Mutations in a minibinder against NADPH-dependent 7-cyano-7-deazaguanine reductase

The starting design was a 65-residue minibinder that laid two helices and an N-terminal loop against NADPH-dependent 7-cyano-7-deazaguanine reductase from Pseudomonadota. All structures and binding effects here were computed, not measured.

Target sequence: MASNTKTPEQSPLGKTVQYQDQYAPELLFPIPRQQKRDEIGVDGSALPFAGVDIWTGYELSWLNARGKPQVAIATFRIPADTPNLIESKSFKLYLNSYNQTRLDSMAQLQAQLALDLSRAAGGPVVVSLTSPQDFARERIDELAGEYIDDLDIEVSDYHPDPARLSADRSHIVSETLCSNLLKSNCLVTGQPDWGSVQIHYIGPRIERESLLRYLIGFRQHNEFHEQCVERIFTDVLRACQPQQLTVYARYTRRGGLDINPFRSNGGEPAPANVRTARQ

Starting binder sequence: GEEDSYLDITLEDFEEYLAIAVEQVKREYKGLVERGSPDLFMEWLKEILNNLTILADLAIEHARR

This is the structural model for those sequences.
């Protein structure tokens, strides 16, 4: 007896553990980028940066035409100038909707992902899939640069404050600074989002203790990953006035997805999508 | 069914992605040229062309049915 009855797991009610396992692109929830950009004084018609949000999906699965499960690792690249970012829980739910969906090929999956995500983002999302025969090529490395985490500073304030930032205008340098102490909280759930950040710049030498205090200031701040990196970019750009600036963060995965925003005004290409130890 | 994939990529789907890509290319080209980053633009363009090719192949296969 064939019935058009949905299971309790497929209910549209606000249940937090309901997963759809049949293709459902309507699950994607776009969030306009401009609202937060207004809060940090960024004009959407004249962005002070270019960039990309690089996502890695580790829990991608579907059924082949014979019903046999398939798996892949996915990279998604969402340009920073799309009108929307995609809320990460909704992204996860959308990916789960493939779990019991039959597809004729991996190419079909790649195409459908690119189409649906591009519709949600309002710009062309680039999708690359890694098949299991290539899993052994996945590497773990660290962000290149000088880590400033060992500086012996006292910290008593955990709010991002650009007034902490300073730079020596009499000394122009080209350097890359890194920190593993970036942590903020999810805007929606309040759960911690752990990350590593790389700041490459050409300009007045940034005072390192003030930079580390500034980065630690995010610990009680609630923002999406992409928004946090844009705030860091604009705060450093305004306070330190570098000639060229690149900010790149690698966040710990959640729900099988990690989010790695990259923003630059120096024309640098986005980095290869290489996992760090805590991703 | 054996032919009951609900995720067929059609010519209309291809046209929609292409239109989105063209608008994004226009925005990225203007921004990247002004910022002097043709390598970033070309890297991104190559990836877009790859996705377009896959969509076109699937749309052509669908149309042959």
């Amino acid at each position: 007896m064939a019935s058009n009855t949905k299971t309790p797991e497929q209910s549209p009610l606000g249940k937090t553990v309901q997963y759809q396992d049949q293709y459902a692109p309507e699950l994607l929830f776009p969030i306009p980028r401009q609202q937060k950009r207004d809060e940090i004084g960024v004009d959407g018609s004249a962005l002070p940066f270019a960039g990309v949000d690089i996502w890695t999906g580790y829990e991608l699965s579907w059924l082949n035409a014979r019903g046999k499960p398939q798996v892949a690792i996915a990279t998604f690249r969402i340009p920073a100038d799309t009108p929307n970012l995609i809320e990460s829980k909704s992204f996860k739910l959308y990916l789960n909707s493939y779990n019991q969906t039959r597809l004729d090929s991996m190419a079909q999956l790649q195409a459908q992902l690119a189409l649906d995500l591009s519709r949600a983002a309002g710009g062309p999302v680039v999708v690359s899939l890694t098949s299991p025969q290539d899993f052994a090529r996945e590497r773990i490395d660290e962000l290149a640069g000088e880590y400033i985490d060992d500086l012996d500073i006292e910290v008593s304030d955990y709010h991002p404050d650009p007034a902490r930032l300073s730079a020596d205008r009499s000394h122009i340098v080209s350097e890359t600074l890194c920190s593993n102490l970036l942590k903020s909280n999810c805007l929606v759930t309040g759960q911690p989002d752990w990350g590593s950040v790389q700041i490459h710049y050409i300009g007045p030498r940034i005072e390192r203790e003030s930079l580390l205090r500034y980065l630690i200031g995010f610990r009680q701040h609630n923002e999406f990953h992409e928004q946090c990196v844009e705030r860091i970019f604009t705060d450093v750009l305004r306070a330190c006035q570098p000639q060229q600036l690149t900010v790149y963060a690698r966040y710990t995965r959640r729900g099988g997805l990690d989010i790695n925003p990259f923003r630059s005004n120096g024309g640098e290409p986005a980095p290869a999508n290489v996992r760090t130890a805590r991703q | 069914g054996e032919e009951d994939s609900y995720l067929d990529i059609t010519l209309e789907d291809f046209e929609e992605y292409l239109a989105i890509a063209v608008e994004q290319v226009k925005r990225e080209y203007k921004g990247l040229v002004e910022r002097g980053s043709p390598d970033l633009f070309m890297e991104w363009l190559k990836e877009i062309l790859n996705n377009l090719t896959i969509l076109a192949d699937l749309a052509i296969e669908h149309a042959r049915r």

The binder's loop residues L7 and I9 rested near target Q112. On binder helix 1, D13 and E16 formed salt bridges with target R119, while Y17, I20 and Q24 gathered around the target loop containing P124. Helix 2 met target P124 and V126 through I48, and the target helix at A107 and A111 through I54 and L55. This design was the first reference, and each step was compared with the best design up to that point.

In step 1, the I20N+Q24I+R27K variant was predicted to bind about equally well. In the reference, binder I20 lay against target G123 and P124, Q24 hydrogen-bonded to target D81, and R27 only grazed the surface. The variant could not be placed reliably, so its contacts offered no explanation. The reference stayed.

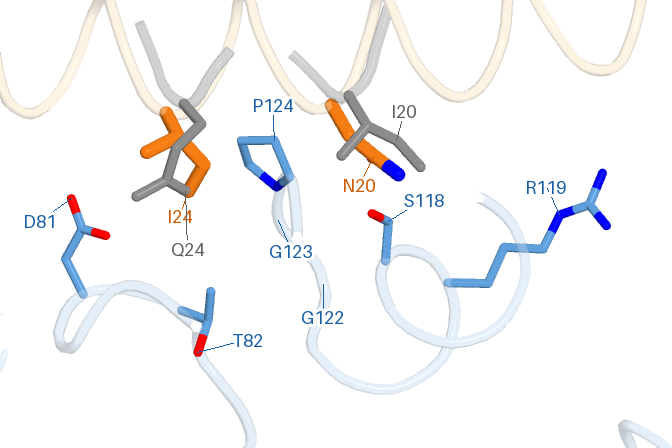
Q24I and I20N near target D81, S118, G123 and P124, with old side chains in gray, new ones in orange and target residues in blue. Here and below, any dashes link polar atoms that lie close in one sampled model; the text goes by what most predictions agree on, which may be fewer bonds.

With I20M in step 2, predicted binding went up sharply. Methionine kept the isoleucine's contacts with target G123 and P124 and also reached S118. A side chain without a branch next to the backbone may fit better between the target's helix and loop. I20M entered the reference.

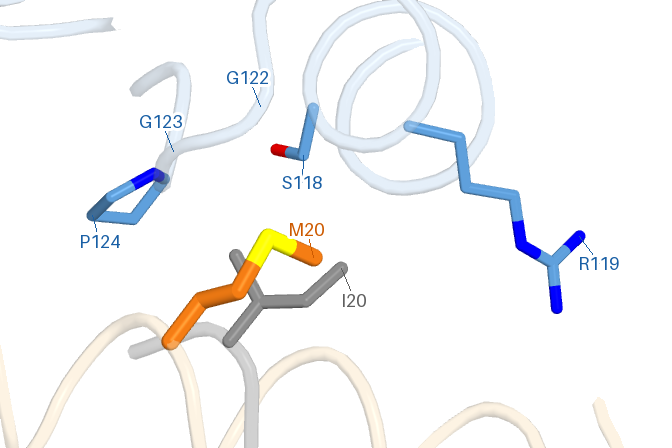
I20M beside target S118, G123 and P124.

Introduced in step 3, D13I was a large setback for modelled binding. Isoleucine still touched target L115 but could not replace the aspartate's salt bridge to target R119, and binder I9 lost contact with target Q112. The charge pair probably supplied something that nonpolar contact alone could not.

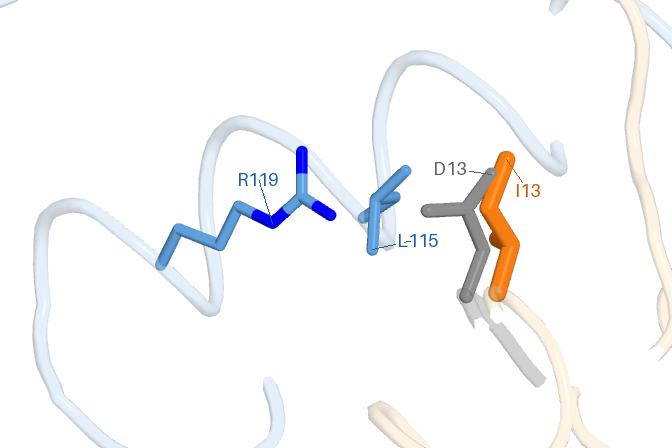
D13I beside target L115 and R119.

The Y6P+G31Y variant of step 4 was predicted to bind better. Proline at binder position 6 touched target Y23, as tyrosine had. Binder G31 had made no lasting contact, whereas Y31 lay against target A50, N265 and G267 and hydrogen-bonded to S264 and the backbone of G267. Binder S37 stopped resting on target G267. The new tyrosine seemed the likelier source of the gain, although neither mutation was tested alone. Both were carried forward.

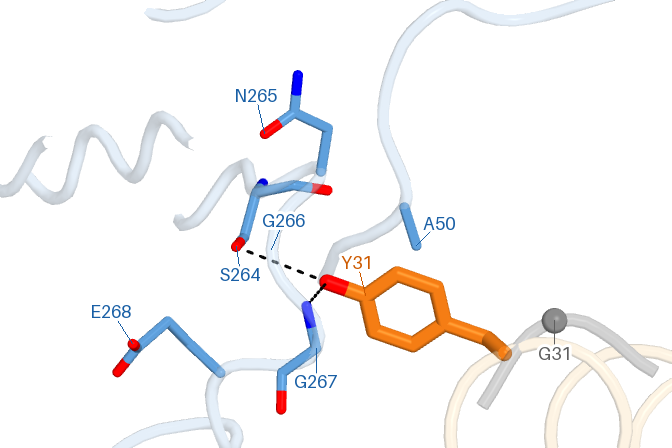
G31Y with target A50, S264, N265 and G267.

In step 5, the L7F variant bound about equally, by prediction. Leucine already touched target Y23, L103 and Q112. Phenylalanine added packing against target T101 and Q108 and kept the backbone hydrogen bond to Q108, while binder I9 traded target Q112 for L115. Leucine apparently supplied enough nonpolar bulk here, and it stayed.

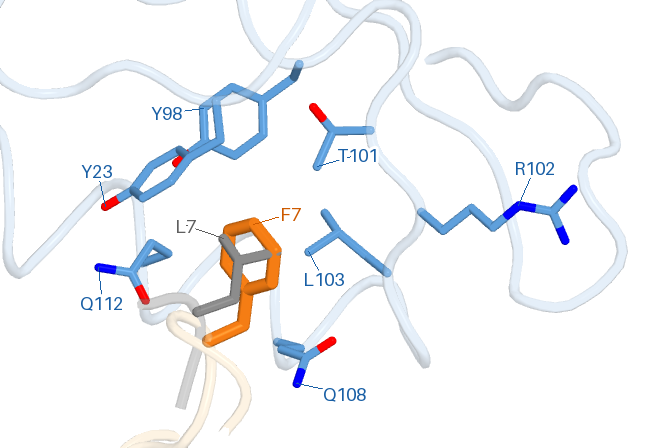
L7F among target Y23, T101, L103, Q108 and Q112.

With L7G+Q24I+Y31R in step 6, computed binding went down. Binder G7 made backbone hydrogen bonds but had no side chain to cover target Y23 and L103. Binder I24 stayed against target P79 and P124 without the hydrogen bond to D81. Binder R31 kept only target A50, giving up the tyrosine's hold on the S264 to G267 stretch. Any of these losses could have contributed, and none of the mutations was kept.

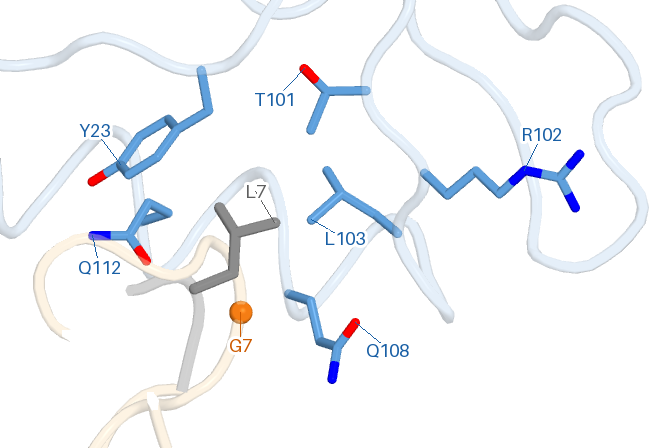
L7G among target Y23, L103, Q108 and Q112.

Introduced in step 7, W44Y was a predicted improvement. The tryptophan had touched target P124 in the starting design but had no consistent contact in this reference. Tyrosine only brushed target P124 and V126, and binder R27 lost contact with target D81, so the contacts did not explain the gain. W44Y joined the reference.

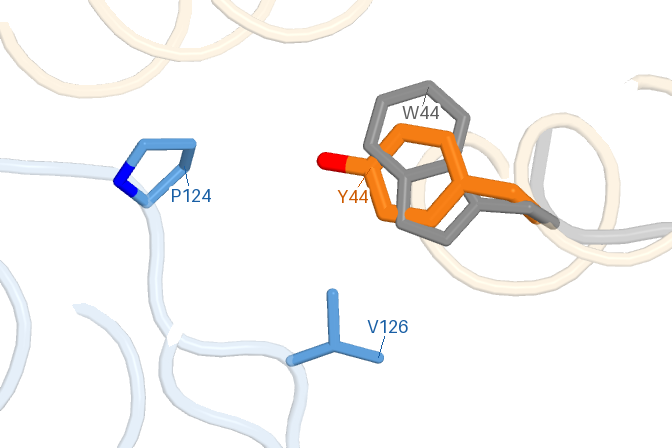
W44Y near target P124 and V126.

The M20L+M42L+N51I variant of step 8 was computed to bind better. Binder L20 held target S118 and G123 but let go of P124, and position 42 had no stable target contact with either side chain. Binder N51 had touched target V126 and hydrogen-bonded to the backbone of V127, whereas I51 leaned on target Q110.

Nearby, binder E47 exchanged a salt bridge to target R77 for contact with V126, and binder I48 and I54 lost target V126 and Q110, respectively. A nonpolar residue at position 51 may suit this face of helix 2, but the step did not separate the mutations. All three were carried forward.

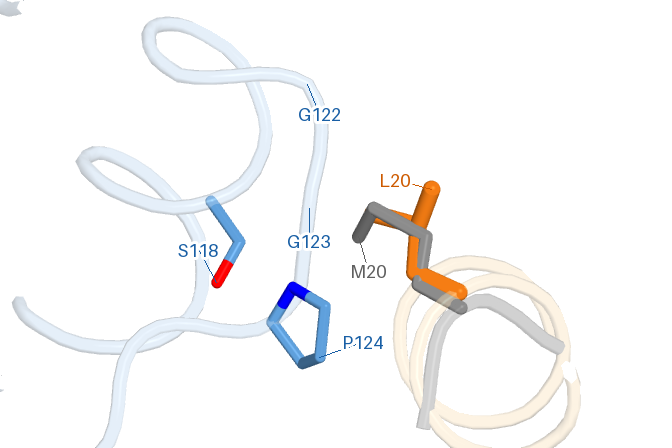
M20L beside target S118, G123 and P124.

In step 9, the R35A+Y44F+I54M variant was expected to bind worse. Binder A35 lost the arginine's hydrogen bond to the backbone of target N265 and scarcely reached G267. Binder F44 lacked even the tyrosine's faint contacts, and M54 touched target Q110 in place of A107. The missing hydrogen bond was a plausible cost, though it was not isolated. The reference was unchanged.

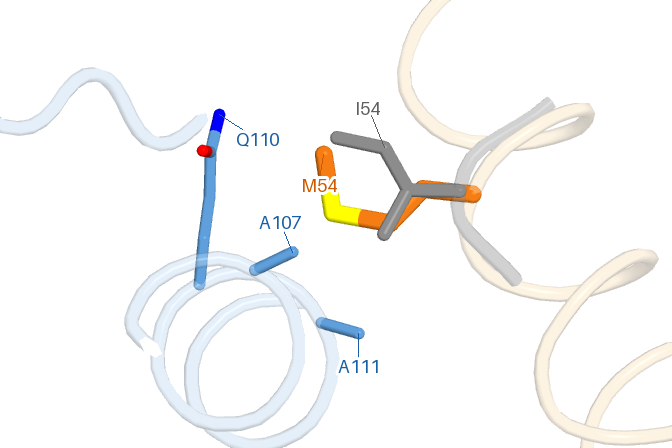
I54M near target A107, Q110 and A111.

With Y31G+L40P+I48S in step 10, predicted binding fell. Glycine removed the contacts of binder Y31 with target A50 and the S264 to G267 stretch, and binder R35 came away from that stretch too. Binder P40 touched target A50 instead of P269, while the small, polar S48 gave up target P124 and only skimmed V126. Binder E28 also came close to the like-charged target D81. The return of the salt bridge from binder E47 to target R77 apparently did not make up for all this, and the mutations were dropped.

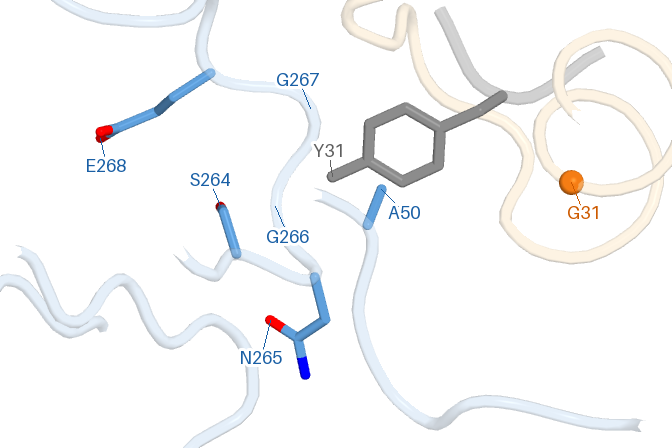
Y31G with target A50 and S264 through E268.

Introduced in step 11, S37N was neutral for modelled binding. Serine and asparagine each hydrogen-bonded to the backbone of target G267, suggesting that either small polar residue could serve in this binder loop. S37 stayed.

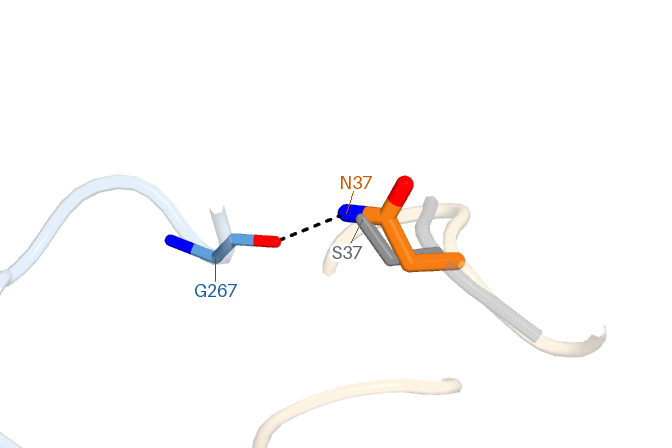
S37N beside target G267.

The D13I variant of step 12, made on the current reference, was predicted to bind far worse. Again the contact with target L115 survived and the salt bridge to R119 disappeared. This time no other contact changed, which strengthened the inference that the charge pair itself mattered. D13 was retained.

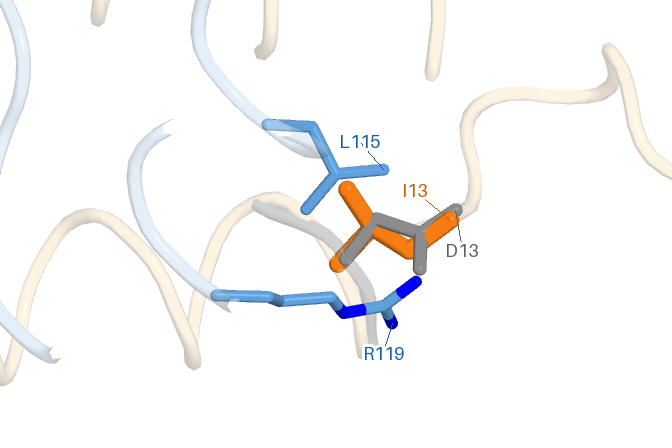
D13I with target L115 and R119.

In step 13, the Y31F+I51G variant bound worse, by prediction. The ring of binder F31 still met target A50 and N265, but without a hydroxyl it lost the hydrogen bonds to the backbone of S264, G266 and G267. Binder G51 lost target Q110, and glycine also tends to destabilize helices. Either mutation could have been responsible, and neither was kept.

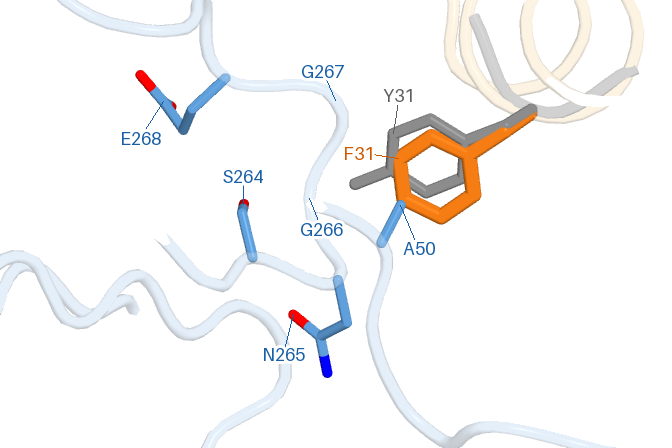
Y31F with target A50, S264, N265, G266 and G267.

With I9V+I54M+L55M in step 14, computed binding stayed about level. Binder V9 touched target L115 instead of A111. Binder M54 extended from target A107 to Q110 and A111, and M55 from target A111 to A114 and L115, while binder I48 lost target P124. Wider coverage of the target helix brought no net benefit, and the reference stood.

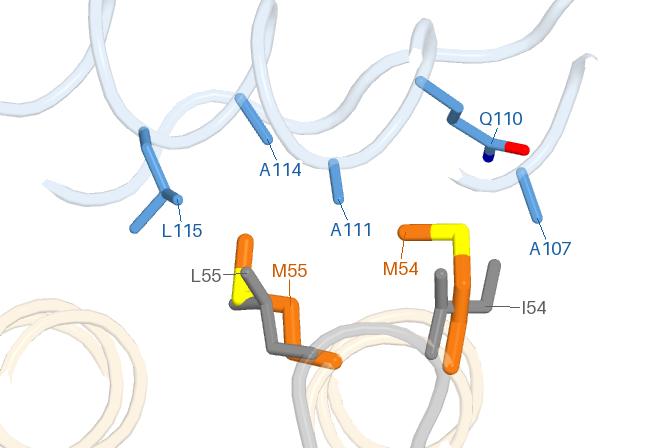
I54M and L55M along target A107, Q110, A111, A114 and L115.

Introduced in step 15, L20M was a neutral change for predicted binding. Methionine regained target P124 while keeping S118 and G123. Both leucine and methionine reached S118, which the starting isoleucine had not, so that contact may be the one that counts. The result also suggested that the gain in step 8 owed more to M42L, N51I or both. L20 stayed.

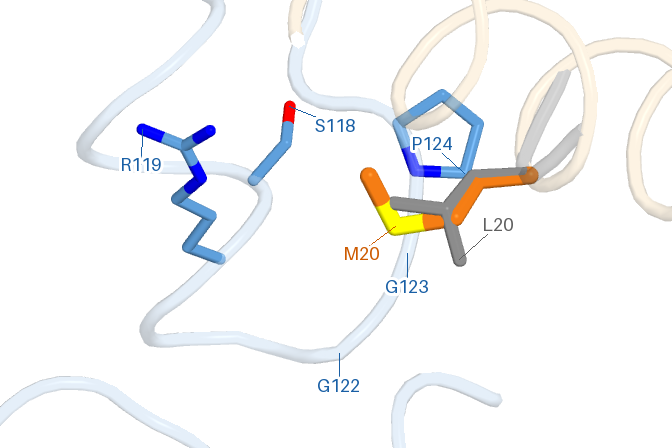
L20M beside target S118, G123 and P124.

The L55M variant of step 16 was predicted to bind about as well as the reference. Methionine added target A114 and L115 to the leucine's contact with A111. As in step 14, extra reach made little difference, perhaps because ordering a flexible side chain offset the added packing. L55 was retained.

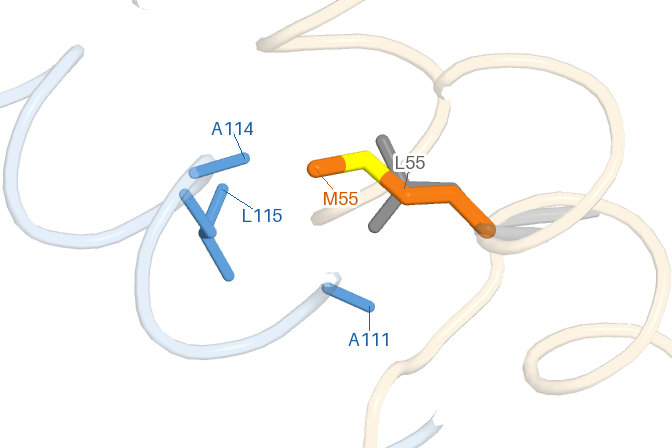
L55M near target A111, A114 and L115.

In step 17, the L58Q variant was expected to bind about equally. Leucine had only grazed target A107, Q108 and A111. Glutamine settled against Q108, and binder I54 picked up target Q110 and A111. Position 58 appeared to lie at a tolerant edge of the interface, and the mutation was not adopted.

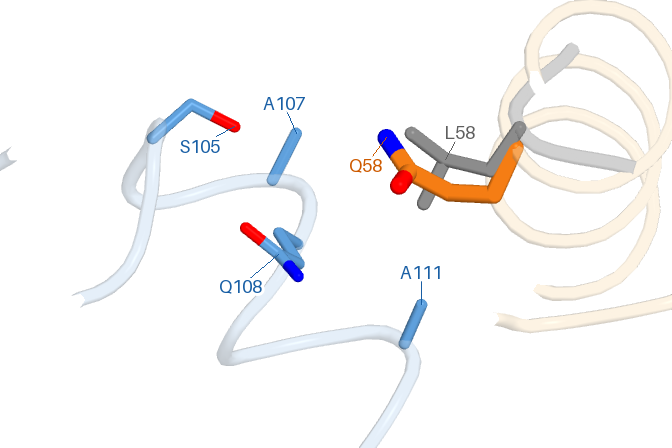
L58Q near target A107, Q108 and A111.

The best design overall was the reference set in step 8, carrying Y6P+I20L+G31Y+M42L+W44Y+N51I relative to the start. It was predicted to bind far better than the starting design, and its interface was modelled with confidence.

Final binder sequence: GEEDSPLDITLEDFEEYLALAVEQVKREYKYLVERGSPDLFLEYLKEILNILTILADLAIEHARR

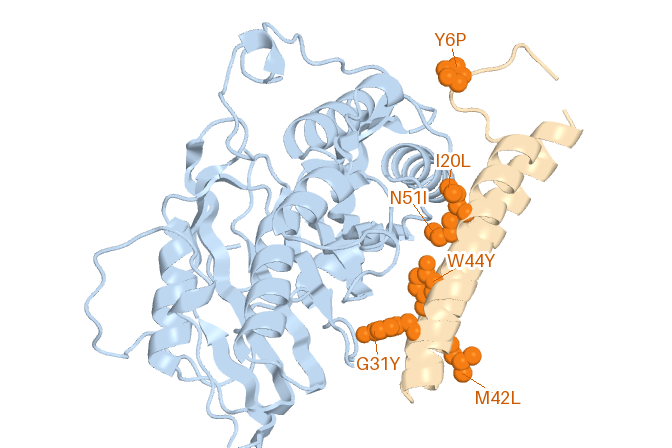
The whole final complex, with the target in pale blue, the binder in pale orange and the side chains that differ from the start as orange spheres.

Against this target, the predictions most clearly favored aspartate at binder position 13, paired with target R119, and leucine or methionine at position 20, spanning target S118 and G123. Tyrosine was preferred to tryptophan at binder position 44, for reasons the contacts left open. Combined mutations pointed less directly to tyrosine at 31, with its ring on target A50 and its hydroxyl toward the backbone around target G267. With the same caveat, they favored binder Q24 and R35 as hydrogen-bond partners for target D81 and N265, and sizeable nonpolar side chains at binder positions 7, 48 and 51.

The predictions argued against trading the charge at binder position 13 for a hydrophobic side chain, and against combinations that removed Y31 or cut positions 7, 35, 48 or 51 down to small residues. Binder positions 37 and 58 tolerated the polar replacements tried, while F7, M54 and M55 could touch more of the target without any predicted gain in binding.